A minibinder against the delta subunit of mitochondrial ATP synthase

The target was the delta subunit of the mitochondrial ATP synthase F1 complex from a percomorph fish, part of the enzyme's central stalk.

Target sequence: MMAARFLRRTVPLFRSVRSYAEAASGAPQMSFTFASPTQVFFKEASVKQVDVPTLTGAFGILPAHVPTLQVLRPGVVTVFSDDGSSTKYFVSSGSVTVNVDSSVQLLAEEAVPLDQLDVAAAKANLEKAQADLAGTTDEAARAEVQISIEANEAIVKALE

The site was a face of beta strands and their connecting loops, with a helix off to one side. It offered aliphatic side chains at L69, V71 and L107, small polar ones at S95, T97 and N99, and an acidic edge at E109, E110 and E144. All structures and binding effects described here were computed, and none was measured.

The starting binder was a helical protein of 93 residues: GSSAEELERELEESDEALFAEIDEEVARATGGRPSPEIRRRLRRTRQFAELQREFIGRQPGLPEAQAAAYRETYRELRRQRRRFVRVLLRARQ

Predicted starting complex, target first:
């Protein structure tokens, strides 16, 4: 029996102005972790939204999202902070897990802040990879070239 | 145990089989002498798989229908790991 919940709801002392304004905004925060094997970008951070590139398409994660596990596709992750700013990262592969407690883990095999990438270099790499595909017959080598095409296209689209 | 912890152990056994197959493929491709870079990346891939399983196992009260969906998605993650290893082996130094 949780009688304590009745008492807390009736008399909030020293309530923040934000709880009053939050009747208009509504959503709880998610606990977000974003890491690669070599770097931690976010650890249990409170964020507003995360957009991830998945095999089934672009996928937006908000607080209280249903539990899910999704596989990442090469592309851009966007993290929207509470202050309205956003930060973009390129990821190559990995997974995103949304847990029943609204914690979210985005684990990427390779990840780099998008502002460290050069769009001119990405365009050049894309052109080279497209040309290389035409001359490549080995199945594994073609797969590598196609991955490079997908990655550089995602970078160019994100930086335009 | 919880159903999420049982799923984590099930996926661990599946990953052990996967990495045994990968080790054989790497040994064939490198004559049993993978470069230090290949060894380092394979170790990190194993560590990454362990972390993914750990996060799955931390879910309190995972319903059986969601556990089934997680198994299906995890099969795709295993395919992604195999593809990563093939790319790694083809990117020779």
């Amino acid at each position: 029996m949780m009688a304590a919940r009745f008492l807390r709801r009736t008399v909030p002392l020293f309530r923040s102005v934000r709880s009053y304004a939050e009747a208009a905004s509504g959503a709880p925060q998610m606990s977000f972790t974003f890491a690669s094997p070599t770097q931690v970008f976010f650890k249990e951070a409170s964020v507003k939204q995360v957009d991830v590139p998945t095999l089934t398409g672009a996928f937006g994660i908000l607080p209280a999202h249903v539990p899910t596990l999704q596989v990442l596709r090469p592309g851009v992750v966007t993290v929207f902070s509470d202050d309205g700013s956003s930060t973009k990262y390129f990821v190559s592969s990995g997974s995103v897990t949304v847990n029943v407690d609204s914690s979210v883990q985005l684990l990427a095999e390779e990840a780099v802040p998008l502002d460290q990438l050069d769009v001119a270099a990405a365009k050049a790499n894309l052109e080279k990879a497209q040309a290389d595909l035409a001359g490549t017959t080995d199945e594994a080598a073609r797969a590598e070239v196609q991955i490079s095409i997908e990655a550089n296209e995602a970078i160019v689209k994100a930086l335009e | 145990g919880s159903s999420a912890e049982e799923l984590e152990r099930e996926l661990e056994e599946s990953d052990e089989a996967l990495f045994a197959e990968i080790d054989e493929e790497v040994a064939r491709a490198t004559g049993g002498r993978p470069s230090p870079e290949i060894r380092r990346r394979l170790r990190r891939t194993r560590q990454f798989a362990e972390l993914q399983r750990e996060f799955i196992g931390r879910q309190p009260g995972l319903p059986e229908a969601q556990a089934a969906a997680y198994r299906e998605t995890y099969r795709e993650l295993r395919r992604q790991r195999r593809r990563f290893v093939r790319v790694l082996l083809r990117a020779r130094q």

Its second helix laid F48, L51 and F55 over target L107, with Q52 hydrogen-bonded to target S95 and R41 paired with target E110. Its third helix ran Y70, T73, E76 and L77 along the target strand bearing L69 and V71. Each variant was compared with the incumbent, the best design up to that point.

Under L77→Y/A91→V, the predicted affinity moved downward. Both positions lay in the third helix, where L77 had rested against target V71 and S95 and A91 had only grazed target E144. The variant could not be placed reliably on the target, so its new contacts were unknown. Tyrosine may have been too bulky for the leucine's space, although the valine could also have contributed.

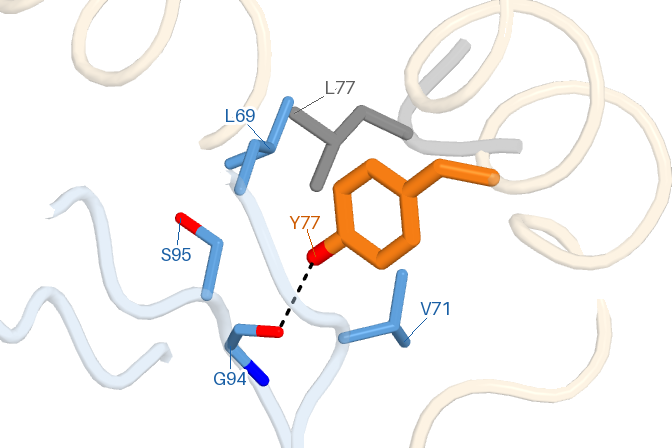
Binder L77→Y near target L69, V71, G94 and S95, with the old side chain gray, the new one orange and target residues blue. Only one of the repeated predictions is pictured each time, with dashes for its possible hydrogen bonds; the description keeps to bonds found in a majority of the models.

Applied to the starting design, Q66→Y/E76→K was roughly neutral for predicted binding. In the third helix, Y66 lay against target P67 much as the glutamine had. K76 kept the glutamate's contact with target L55 but not with V71, while binder I56 picked up target L69. E76 had been packing without a salt bridge, which may explain why reversing its charge was tolerated. The starting design stayed.

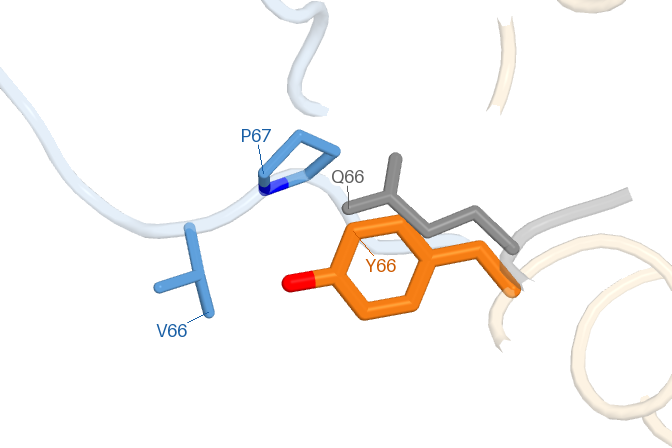
Binder Q66→Y beside target V66 and P67.

F48→S/R90→L was expected to leave affinity about intact. This was surprising, since F48 had covered target P37, G94, L107, A108 and E109, and serine only brushed L107. L90 gave up the arginine's salt bridge to target D138 and leaned on E144. The binder also shifted: its F55 moved from target Q105 and L107 to T68, L69 and T97, and its Q59 lost the hydrogen bond to target N99. The new packing may have offset the losses, but neither replacement was kept.

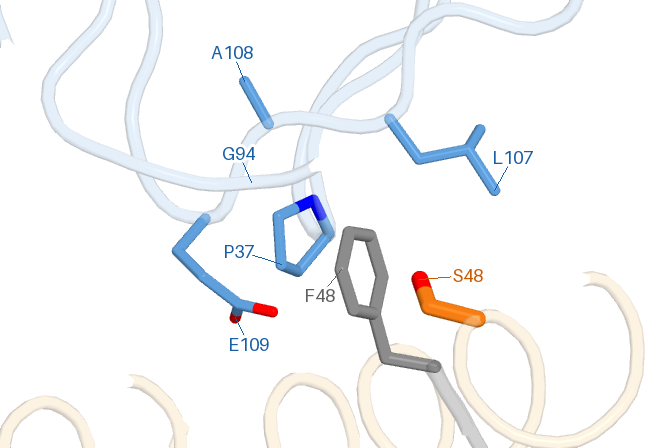
Binder F48→S among target P37, G94, L107, A108 and E109.

With F48→M/F84→Y, modelled binding got better, and this variant became the incumbent. M48 retained target P37, L107 and A108 while releasing G94 and E109. In the third helix, Y84 settled against target E109, which the phenylalanine had scarcely reached, and binder L51 eased off target L107. A flexible methionine may suit the nonpolar patch, and a hydroxyl-bearing ring the acidic edge, but their contributions could not be separated.

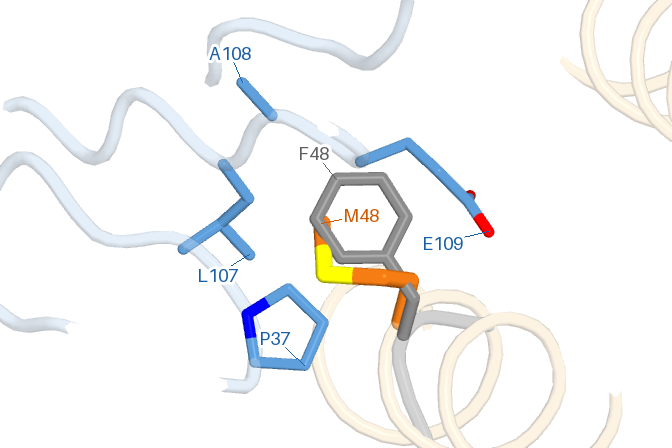
Binder F48→M near target P37, L107, A108 and E109, with the old binder laid onto the new pose.

Under L77→V/Q80→S, computed affinity fell. V77 touched target L69 in place of V71 and S95. Q80 had hydrogen-bonded to the backbone of target L72, whereas the short serine only skimmed V71, S93 and G94. The binder moved, and its M48, F55 and P60 lost target A108, L107 and V100, respectively. Shortening both side chains probably left the third helix without the reach to hold its position.

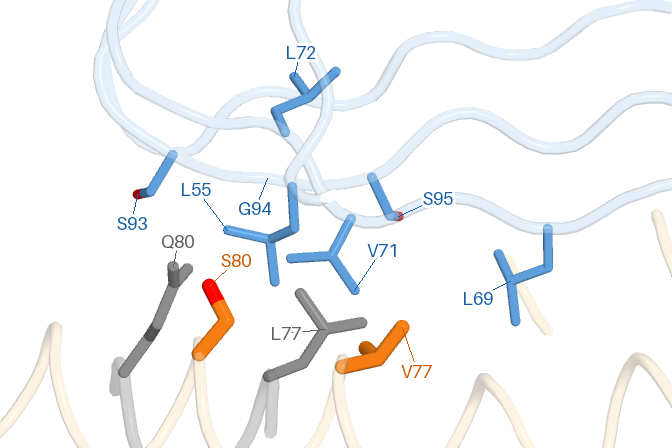
Binder L77→V/Q80→S with target L55, L69, V71, L72 and S93 to S95.

Applied to the incumbent, S3→A/Q52→E disfavored binding in the prediction. Position 3, in the first helix, had no lasting target contact either way. E52 kept the glutamine's hydrogen bond and packing with target S95 but lost L107. I suspect the cost lay in putting a charge beside a nonpolar surface with no positive partner, though an indirect effect of the alanine remained possible.

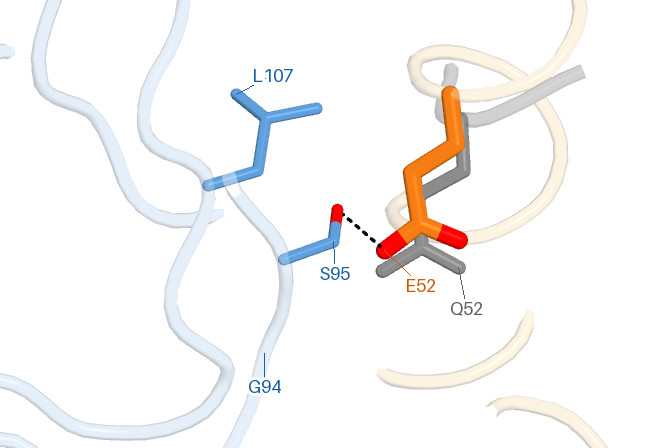
Binder Q52→E beside target G94, S95 and L107.

Q80→L/R90→W was expected to lower affinity sharply, and no dependable pose emerged. In the incumbent, Q80 bonded to the backbone of target L72 and R90 formed a salt bridge with target E144. Neither new side chain could make the corresponding interaction. Since R90 had been given up earlier without a net penalty, the missing amide or the bulk of tryptophan seemed the likelier cause.

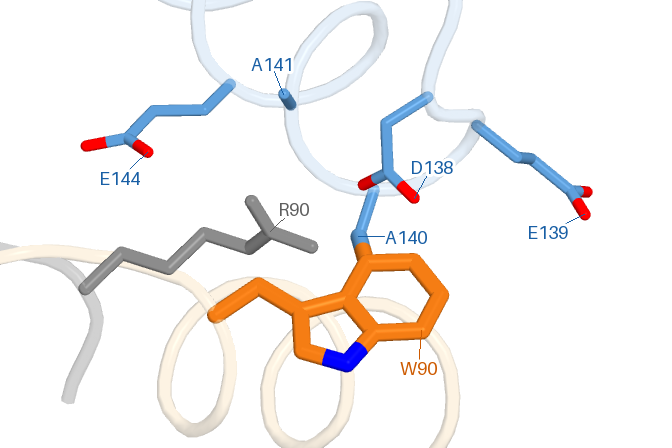
Binder R90→W near target D138 to A141 and E144.

When it came to F55→W/Q80→R, predicted binding got worse. W55 preserved the packing on target Q105 and L107 and reached target F14 as well. R80 lay against target L55 and no longer bonded to the L72 backbone, while binder P60 lost target V100. The larger ring's added contact evidently did not rescue the pair, and the lost hydrogen bond was again a plausible culprit.

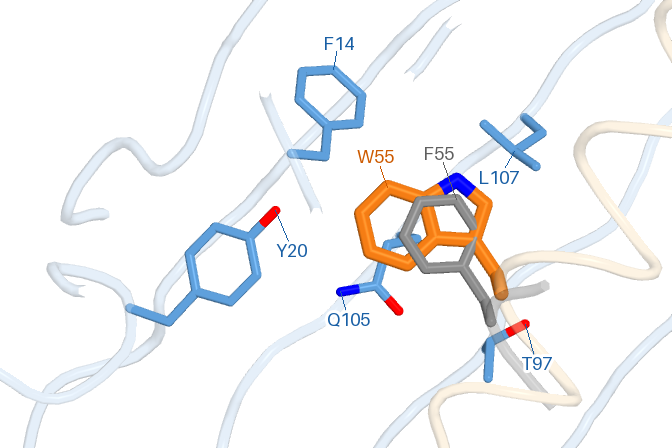
Binder F55→W with target F14, Y20, T97, Q105 and L107.

Under L51→F/F55→D, the modelled affinity declined. In the second helix, F51 packed on target L107, which the leucine had only just reached, and binder Q80 gained target V71. D55, however, left target Q105 and L107 and touched only T97. A short, charged side chain makes a poor cover for a leucine, and a ring one helical turn away apparently could not compensate.

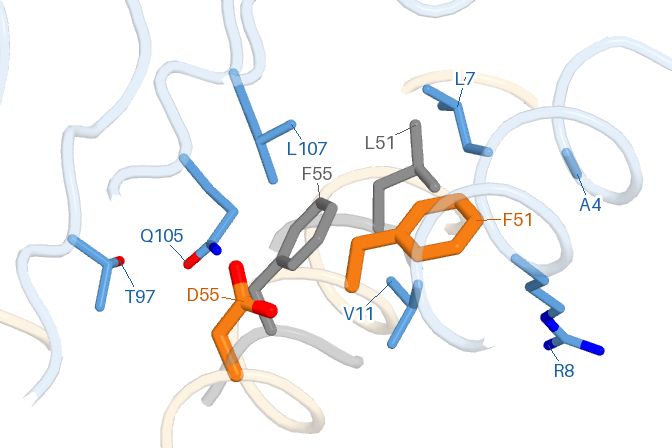
Binder L51→F/F55→D with target T97, Q105, L107 and the N-terminal A4, L7, R8 and V11.

Applied to the incumbent, E8→W/T45→R was predicted to disfavor binding. Position 8 in the first helix made no persistent target contact before or after. In the second helix, R45 packed against target E109 and formed a salt bridge with it, where threonine had hardly made contact. That looked favorable, so the contacts did not explain the outcome.

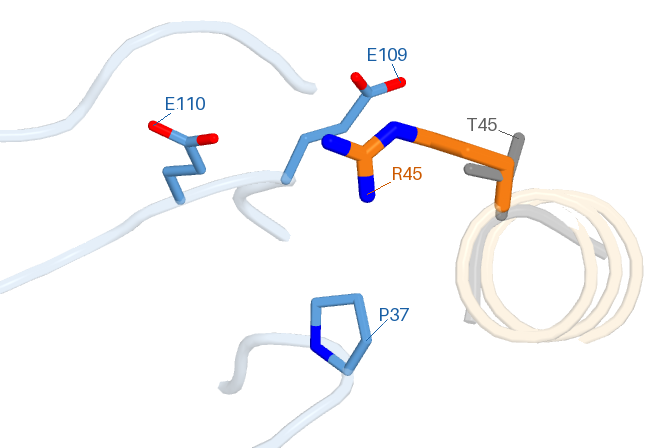
Binder T45→R near target P37, E109 and E110.

F55→Y/Q59→E was expected to raise affinity, and both replacements were carried forward. Y55 kept the aromatic packing on target Q105 and L107 and added a backbone hydrogen bond with target N99. In the following loop, E59 traded the glutamine's hold on target N99 for packing on V100 and a hydrogen bond to its backbone. Tyrosine plausibly suited a spot where nonpolar surface meets polar side chains, but the gain belonged to the pair.

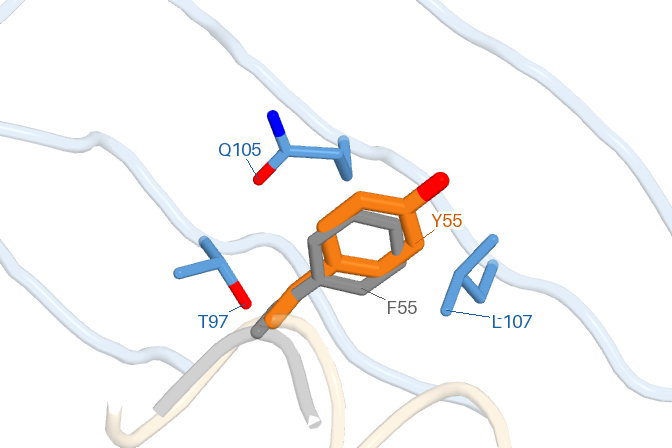
Binder F55→Y against target T97, Q105 and L107.

With G57→F/E76→G, predicted binding got much worse, and the binder had no trustworthy placement. G57 had sat in the loop without a regular target contact, while E76 had packed on target L55 and V71. Glycine at 76 removed that side chain and could have weakened the third helix, and phenylalanine may have strained a turn that needed glycine's flexibility.

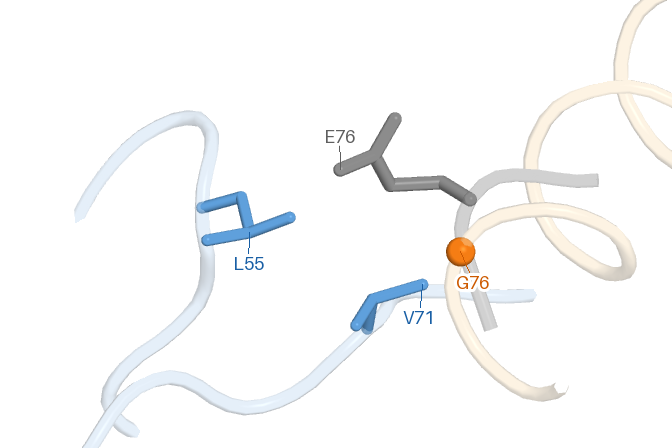
Binder E76→G beside target L55 and V71.

Under R41→K/Q52→R, computed affinity dropped steeply, again without a well-defined complex. R41 had paired with target E110, and Q52 had bonded to and packed on target S95. Lysine preserved the charge at 41, albeit with less reach, so the long, charged arginine at 52 seemed the more disruptive replacement. The variant did not isolate it.

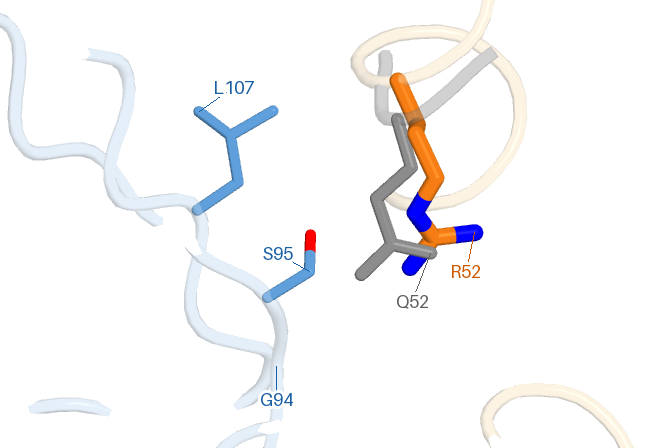
Binder Q52→R near target G94, S95 and L107.

Applied to the incumbent, S14→L/V87→A favored predicted binding, and the variant took its place. Position 14 in the first helix stayed clear of the target, and A87 only grazed target E144, where valine had packed. Binder Q52 and L77 gained contact with target L107 and G94, respectively, while binder E59 lost its hydrogen bond to V100. The smaller alanine may have let the helices seat more closely, or leucine may have steadied the binder's fold.

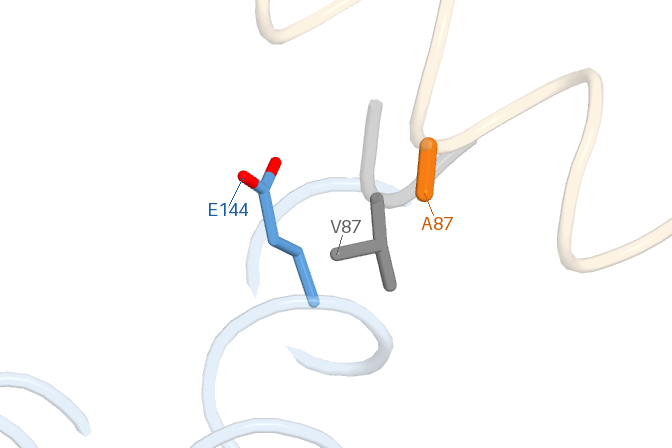
Binder V87→A beside target E144.

Q52→E/Q66→T was expected to lower affinity greatly. E52 still touched target S95 but lost the hydrogen bond to it and the packing on L107, and T66 gave up a marginal contact with target P67. Binder T45, M48 and Y55 lost target E109, S36 and T97, respectively. M48 gained target A108, and E59 reached N99 and recovered its bond to V100, to no avail. Glutamate at 52 had now fared badly with different partners, which strengthened the case for a neutral amide there.

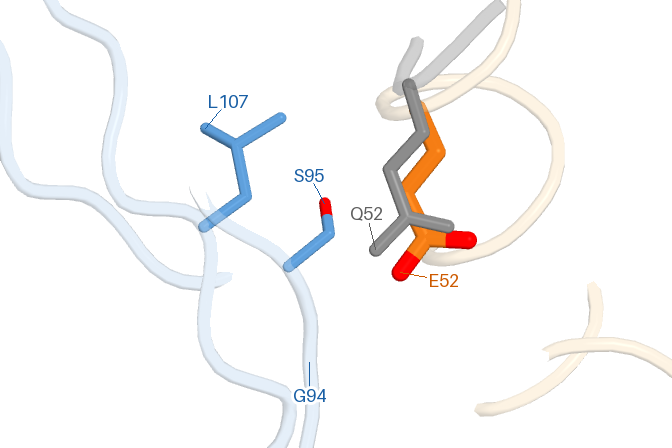
Binder Q52→E next to target G94, S95 and L107.

The best design overall carried S14→L/F48→M/F55→Y/Q59→E/F84→Y/V87→A. It was predicted to bind far better than the start, with a confidently modelled interface.

Final sequence: GSSAEELERELEELDEALFAEIDEEVARATGGRPSPEIRRRLRRTRQMAELQREYIGREPGLPEAQAAAYRETYRELRRQRRRYVRALLRARQ

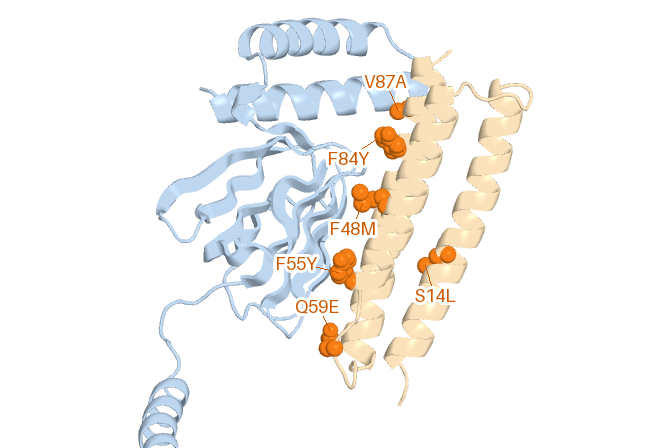
The whole final complex, with the target pale blue, the binder pale orange and side chains that differ from the start as orange spheres.

The predictions favored a binder that covered target P37 and L107 with nonpolar side chains, methionine at 48 and leucine at 51, and laid a tyrosine at 55 over target T97, Q105 and L107. They favored leucine at binder 77 against target V71, G94 and S95, flanked by Y70, T73 and E76 along the neighboring surface. Neutral glutamines were preferred at binder 52, bonding to target S95, and at 80, bonding to the backbone of target L72 and G94. At the margins, binder E59 rested on target V100 and Y84 on E109, while R41 and R90 paired with target E110 and E144 and position 87 stayed small.

Because replacements came in pairs, the warnings are inferences. The predictions argued against either charge at binder 52, against exchanging the glutamine at 80 or resizing the leucine at 77, against aspartate or tryptophan at 55, and against combining a bulky residue at 57 with glycine at 76. An extra salt bridge or a larger ring did not guarantee better predicted binding.